# Replacements in a nanobody against a GNAT family acetyltransferase

The target is a GNAT family acetyltransferase from Bacillota.

Target sequence: MSTMKVKITNTITENQKIAVAKLFYEAFTKKFSTLWLFAKNEAQAIAVLCECINYEKGLYAISENNILGFIGLETGDGLFVNFKFSTLTEVFGFLGATWRFIAYGIYRLLHNNRIDQEVHIDPIVVSIQARGMGVGTQLLNATIDFARSIDRKCLFLEVVDTNPEAQKLYKRIGFSVITVEDTRLFTSNAGFYKVIHMKKFLAI

Starting nanobody, numbered sequentially rather than by an antibody scheme: QLQLVESGGGLVQAGGSMRLSCAASRNIKSFELGWHRQAPGKQRELVAKIVSRYADYADSVKGRFTISRDNTKNTVYLQMNSLKVEDTAVYYCAAFDLRSDRDYWGQGTQVTVSS

The predicted pose of the binder on its target:
Amino acid sequence: MSTMKVKITNTITENQKIAVAKLFYEAFTKKFSTLWLFAKNEAQAIAVLCECINYEKGLYAISENNILGFIGLETGDGLFVNFKFSTLTEVFGFLGATWRFIAYGIYRLLHNNRIDQEVHIDPIVVSIQARGMGVGTQLLNATIDFARSIDRKCLFLEVVDTNPEAQKLYKRIGFSVITVEDTRLFTSNAGFYKVIHMKKFLAI
Amino acid sequence: QLQLVESGGGLVQAGGSMRLSCAASRNIKSFELGWHRQAPGKQRELVAKIVSRYADYADSVKGRFTISRDNTKNTVYLQMNSLKVEDTAVYYCAAFDLRSDRDYWGQGTQVTVSS
Repeated sequence: MSTMKVKITNTITENQKIAVAKLFYEAFTKKFSTLWLFAKNEAQAIAVLCECINYEKGLYAISENNILGFIGLETGDGLFVNFKFSTLTEVFGFLGATWRFIAYGIYRLLHNNRIDQEVHIDPIVVSIQARGMGVGTQLLNATIDFARSIDRKCLFLEVVDTNPEAQKLYKRIGFSVITVEDTRLFTSNAGFYKVIHMKKFLAI
Repeated sequence: QLQLVESGGGLVQAGGSMRLSCAASRNIKSFELGWHRQAPGKQRELVAKIVSRYADYADSVKGRFTISRDNTKNTVYLQMNSLKVEDTAVYYCAAFDLRSDRDYWGQGTQVTVSS
């Protein structure tokens, strides 16, 4: 139980980028297979994620070169994940890419949260091996510092109805529930039925 | 169908270097590519794999081996440095088709590291 140094940084190595993509897929396997990408397996998801994550829009929790967790930050100048048609074509072929691109575009349109003066957190992931070490809190605190440094007034995120522990963390950090969206028509195959929208207002 | 042909194997002294090549019969852009090895009396094990431009390695070879690909030449490479006697094995080039889940394998090339 020696001191384990956890560093929050916005830059990572090429090998760490693969680790981020793997951790992302592992945290959301069902959503990647049934909602976001319709990936048949990990290899397809990793091939897409490695090319389509905008790594400069993330914060990463690192200890001894290992990724313990990460957070994606969207401030209105682009998405943390932006599926490129060329990448989808390489992985799924032209027809497979086309319908996946359309399906994801529809998903994004239905869940567009473009509000000025805010930072959107999407996603926040902590590895199973790092659970209980305060990594989620450290990532959220670093996000608060980031949002203040760019003069943003609010953080917002979504949490699914089947993840009460994440909701407890967000409330402890100061997020409040704003609305609850019933999504079962589109998300029951992914294993959840409601999306809880939460915001944290930063000091006036 | 994808055919894979390995080359570059042979005998090398411990501490030396060797580069393996794997020529593919057609475009490899949509494939996960890898090198596996099988030592006498052991099961085949993954050595390195590459997806797009991102490489991953077995712990036993990290820092010593480098996988790379040249999509314009339909070729994947394994640069092996600081070779050890334990690296002696038949090395196989492998390709996993991301679209169909099919595996393709080369016939292998022997690498022998002498002390």

All structures and outcomes here come from computational predictions of the interface, not from measurements.

## V51I and D56L

Our model suggests that V51I with D56L, both in CDR2, leaves recognition of the target about the same. The larger I51 keeps valine's contact with target A47 and also reaches I18 and I46. L56 trades a salt bridge to target K22 for packing against I18. Added hydrophobic contact may offset the lost charge pair. The starting design remains the current lead.

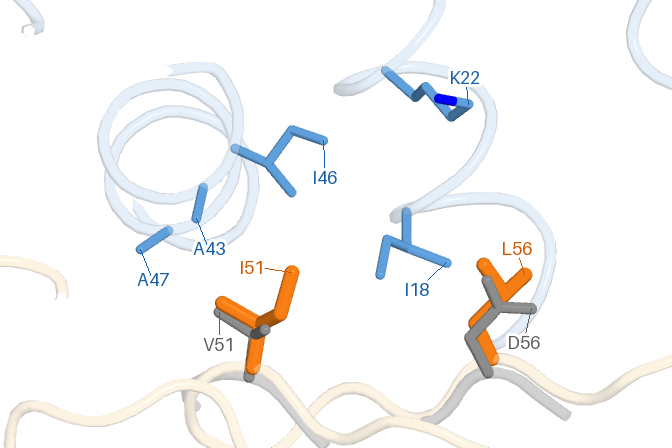
V51I and D56L, with old side chains gray, new ones orange, and target I18, K22, I46 and A47 blue. These views use one predicted model apiece and draw its polar contacts as dashes; the text counts only contacts that most of the models share.

## R99Q

With R99Q in CDR3, the binder is predicted to outperform the current lead. Like arginine, glutamine hydrogen-bonds to the backbone of target T89 and E90 and rests against F92 and G93. Its own backbone no longer bonds to target K40, which now forms a salt bridge with binder D101. A shorter, neutral hydrogen-bond donor apparently suffices here. R99Q is carried forward.

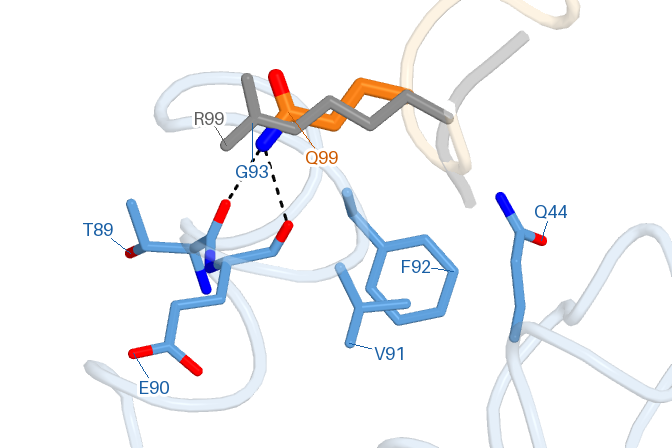
R99Q beside target T89, E90, F92 and G93.

## D56Y and Y57I

Judged against the current lead, the mutant carrying D56Y and Y57I has a firmer predicted hold. Neither CDR2 position had a steady contact in that lead. Now the Y56 ring lies against target N15, and the I57 backbone hydrogen-bonds to the same residue.

Nearby, binder V51 shifts from target A47 to I18, and binder S52 and R53 gain bonds to the target E51 backbone. Salt bridges from R53 to target E14 and from D101 to target K40 disappear. The loop may sit better overall, though neither replacement can take sole credit. Both are kept.

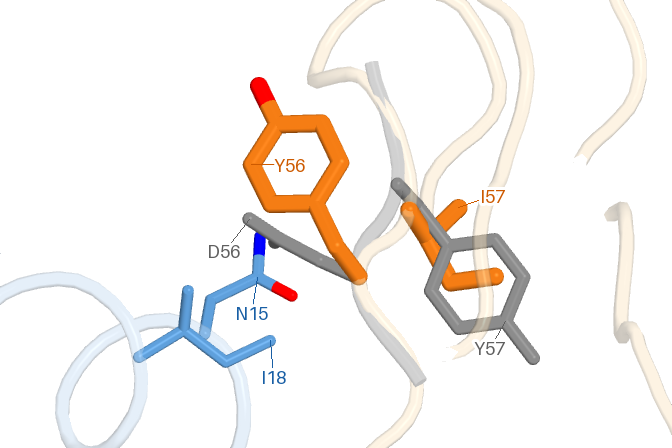
D56Y and Y57I near target N15 and I18, with the old binder laid onto the new pose.

## I57Y and Q99R

If the binder takes I57Y and Q99R, it is expected to bind far less strongly. In the current lead, I57 bonds to target N15, while Q99 meets target E90 and F92. The mutant cannot be placed reliably on the target. These two reversions leave only D56Y, so that tyrosine alone appears insufficient to sustain the gains.

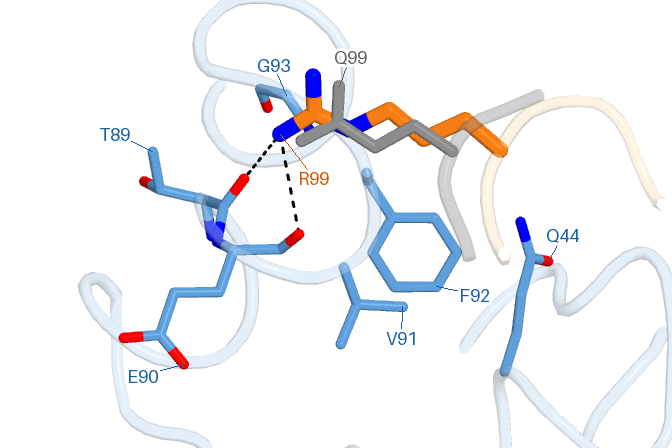
Q99R beside target T89, E90 and F92.

## A55Y and Q99I

Predicted affinity drops sharply with A55Y and Q99I. In CDR2, the A55 backbone bonds to target E14, whereas the bulky tyrosine only grazes target N15 and I18. I99 touches target F92 and G93, but its hydrocarbon side chain cannot bond to the E90 backbone. Binder S30 picks up such a bond, while V51 and S52 lose contacts. Either replacement could be responsible, and neither is kept.

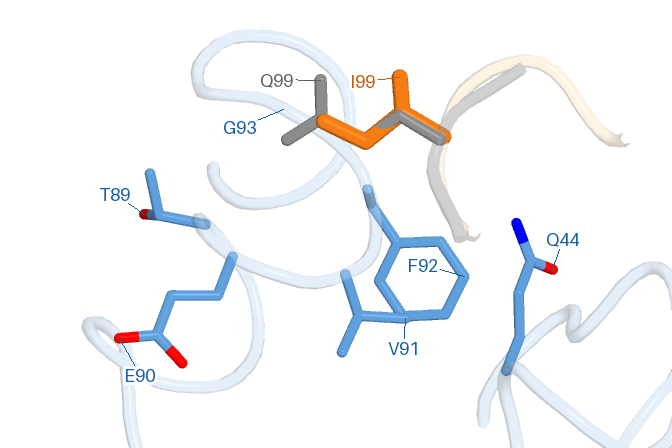
Q99I beside target E90, F92 and G93.

## R53K and Y56W

The model suggests that R53K with Y56W greatly hinders recognition. Binder R53 forms a salt bridge with target E51 and bonds to the backbone of target C50, E51 and I53. Lysine, lacking arginine's branched array of donors, merely brushes target E14 and E51. W56 still meets target N15, so suspicion falls on the lysine, although this pair cannot separate the two effects.

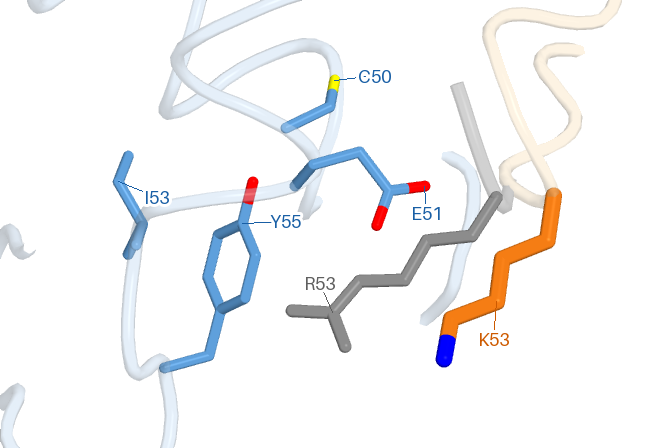
R53K near target C50, E51 and I53.

## E32Y and Y56Q

With E32Y and Y56Q in place, the binder is predicted to fall far short of the current lead. Beforehand, E32 in CDR1 hardly reaches target A43, and Y56 rests on target N15. No dependable arrangement emerges for the mutant, so its contacts cannot tell us which replacement matters.

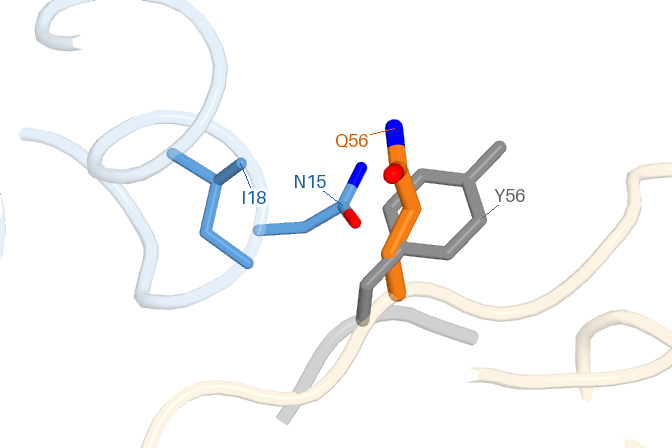
Y56Q near target N15 and I18.

## V51F and L98I

Compared with the current lead, the mutant with V51F and L98I has a much looser modelled hold. In the lead, V51 touches target I18, while L98 in CDR3 lies against target A43 and A47 and bonds through its backbone to Q44. The mutant's placement is uncertain. Both replacements stay hydrophobic, so size or branching may be the difficulty.

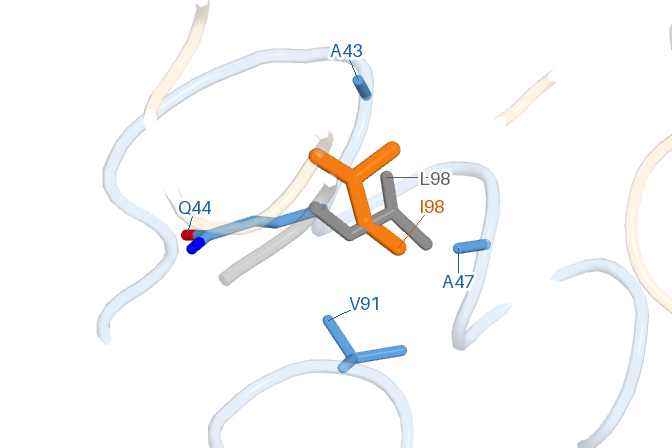
L98I beside target A43, Q44 and A47.

## R53W

Given R53W, the binder is expected to bind much less strongly. Arginine's bonds around target C50, E51 and I53 give way to a complex that cannot be modelled with confidence. This single replacement isolates binder position 53: a rigid, bulky indole probably cannot reproduce arginine's reach and hydrogen bonding.

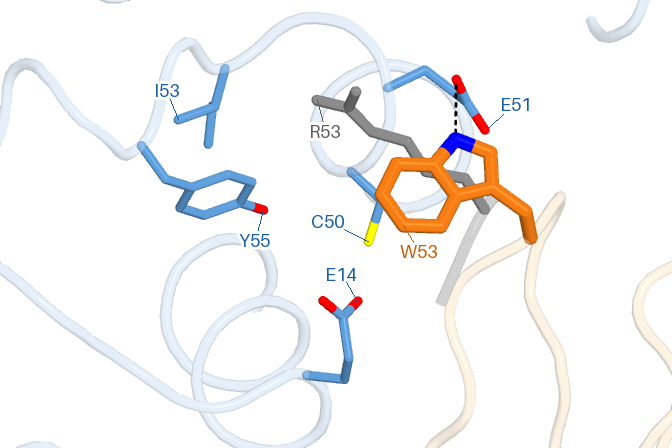
R53W near target E14, C50, E51 and I53.

## K29A and S52K

Computed affinity falls steeply with K29A and S52K. In the current lead, K29 in CDR1 touches target E90, and S52 nestles against target A47 and C50 while bonding to E51. Lysine may be too long for serine's place, but the mutant has no trustworthy pose, and trimming K29 could also contribute.

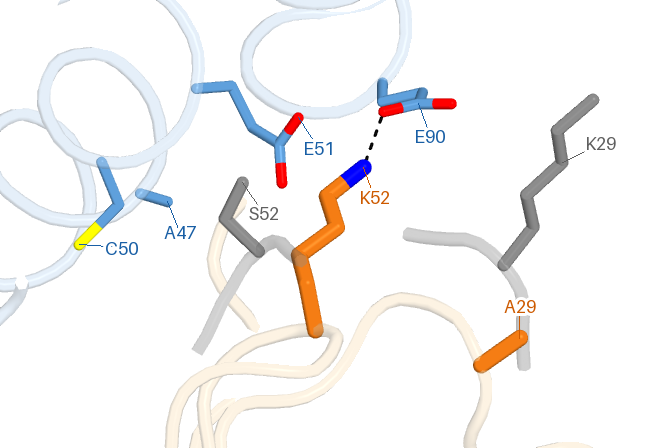
S52K and K29A with target A47, C50, E51 and E90.

## Y56R

Our model suggests that Y56R severely hinders recognition. Tyrosine lies against target N15, whereas the arginine mutant finds no convincing position on the target. A flat, neutral ring may suit the asparagine's amide better than a flexible, charged chain does.

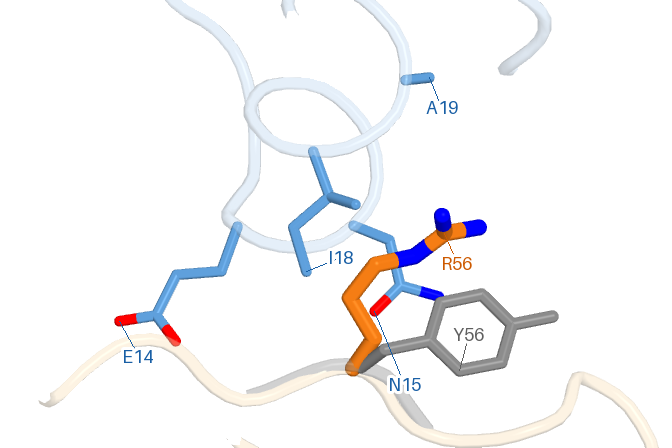
Y56R near target N15 and I18, with the mutant laid onto the earlier design's pose.

## I57T and Q99H

With I57T and Q99H, the binder is predicted to underperform the current lead by a wide margin. The lead's I57 bonds to target N15 and its Q99 to target E90, but the mutant's contacts are too uncertain to read. Threonine retains the backbone groups and histidine can donate a hydrogen bond, so the old contacts do not readily explain the loss.

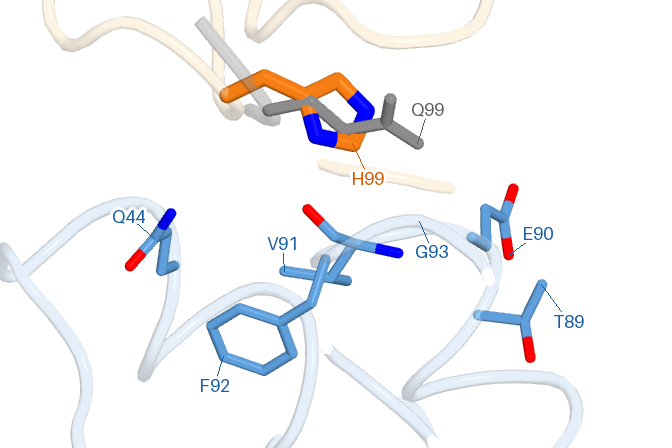
Q99H beside target T89, E90 and F92.

## Y54L and A55T

Against the current lead, Y54L with A55T gives a firmer predicted hold. In CDR2, leucine fills the same site as tyrosine, among target E14, K17, I18, C50 and Y55, so an aromatic ring seems unnecessary. T55 keeps the backbone bond to target E14 and adds one through its hydroxyl, a good partner for glutamate.

The new bond may explain the gain, but it is not tested alone. The improvement comes even though binder S52 loses contact with target A47 and R53 loses its salt bridge to target E51. Both replacements join the lead.

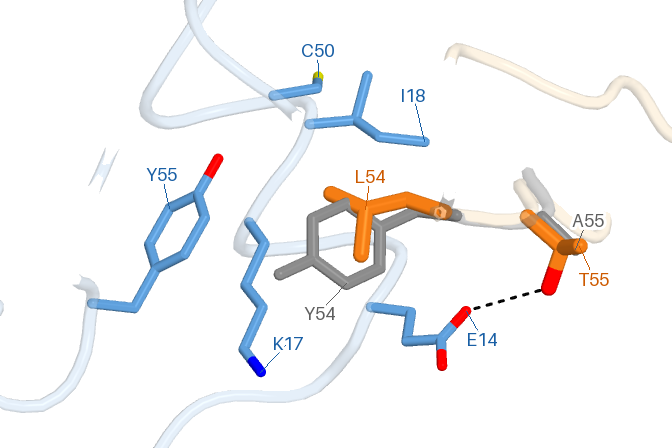
Y54L and A55T among target E14, K17, I18, C50 and Y55.

## L98Q and D101Y

If CDR3 receives L98Q and D101Y, the binder is expected to bind far more weakly. In the current lead, L98 covers target A43, Q44 and A47, and D101 hydrogen-bonds to target N41. The mutant yields no reliable complex. A polar amide may suit the alanine patch poorly, or tyrosine may disrupt the bond to N41.

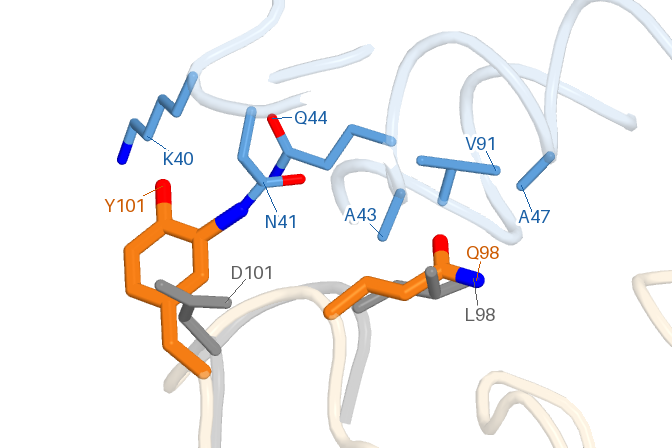
L98Q and D101Y with target N41, A43, Q44 and A47.

## Y56T

Predicted affinity goes far down with Y56T. Where tyrosine rests on target N15, the short threonine only skims N15 and I18. The effect spreads along CDR2: L54 loses target Y55, and R53 loses its bonds to the backbone of target C50 and I53, although its salt bridge to E51 returns. The ring may therefore help seat the whole loop.

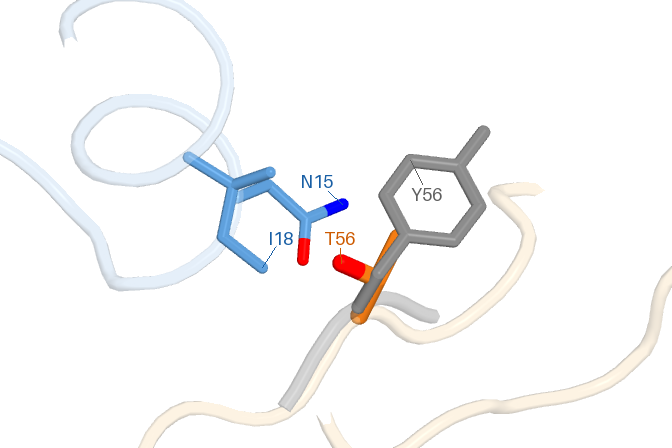
Y56T near target N15 and I18.

## L54Q

The model suggests that L54Q strongly impairs recognition. Glutamine keeps leucine's contacts with target I18 and C50 but loses E14, K17 and Y55. Binder V51 gains target I46, yet R53 again releases the backbone of target C50 and I53. Since both tyrosine and leucine fill this site, it probably prefers a substantial nonpolar surface.

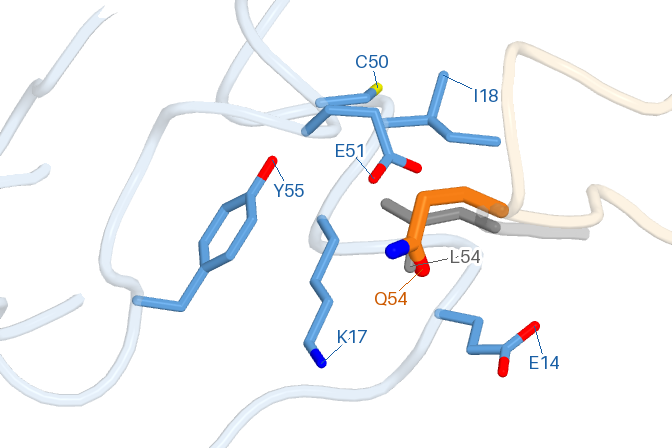
L54Q among target E14, K17, I18, C50 and Y55.

## Q99Y

With Q99Y in place, the binder is predicted to trail the current lead badly. Tyrosine preserves the contact with target F92 but loses the bond to the E90 backbone, as isoleucine does. That bond probably matters, though it cannot be the whole story, because the starting arginine makes it too and fares worse than glutamine.

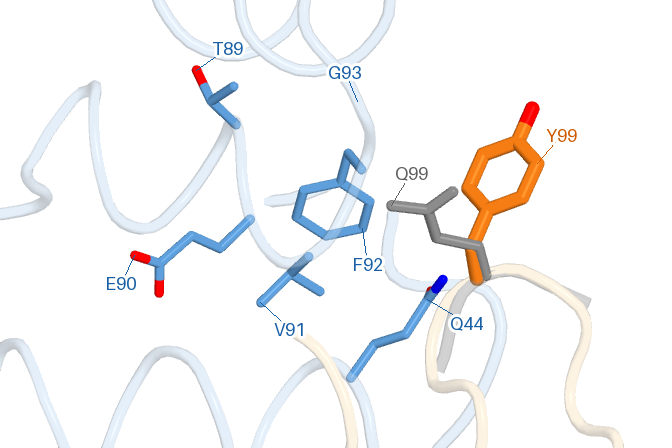
Q99Y beside target E90, F92 and G93.

## The best design and what the target favors

The best design carries Y54L, A55T, D56Y, Y57I and R99Q. Its predicted binding is far better than that of the start, with moderate confidence in the modelled interface.

Final sequence: QLQLVESGGGLVQAGGSMRLSCAASRNIKSFELGWHRQAPGKQRELVAKIVSRLTYIADSVKGRFTISRDNTKNTVYLQMNSLKVEDTAVYYCAAFDLQSDRDYWGQGTQVTVSS

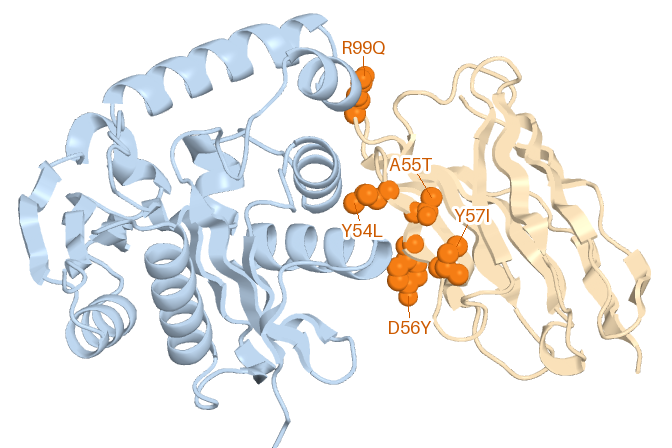
The final complex, with the target pale blue, the binder pale orange, and side chains that differ from the start as orange spheres.

The predictions favor an interface carried mainly by CDR2. They prefer arginine at 53 to bond with the target backbone at C50 and I53, leucine at 54 to pack around target I18 and C50, and tyrosine at 56 against target N15. Evidence from paired replacements also supports modest hydrophobic side chains at 51 and 57, and small hydroxyl-bearing ones at 52 and 55, facing target E51 and E14.

In CDR3, they favor glutamine at 99, bonding to the target E90 backbone beside F92. More tentatively, they support leucine at 98 over target A43 and A47, and aspartate at 101 beside target N41.

They disfavor tryptophan at 53, glutamine at 54, threonine or arginine at 56, and tyrosine at 99. Salt bridges are a poor guide here, as close packing and hydrogen bonds involving the backbone appear to count for more.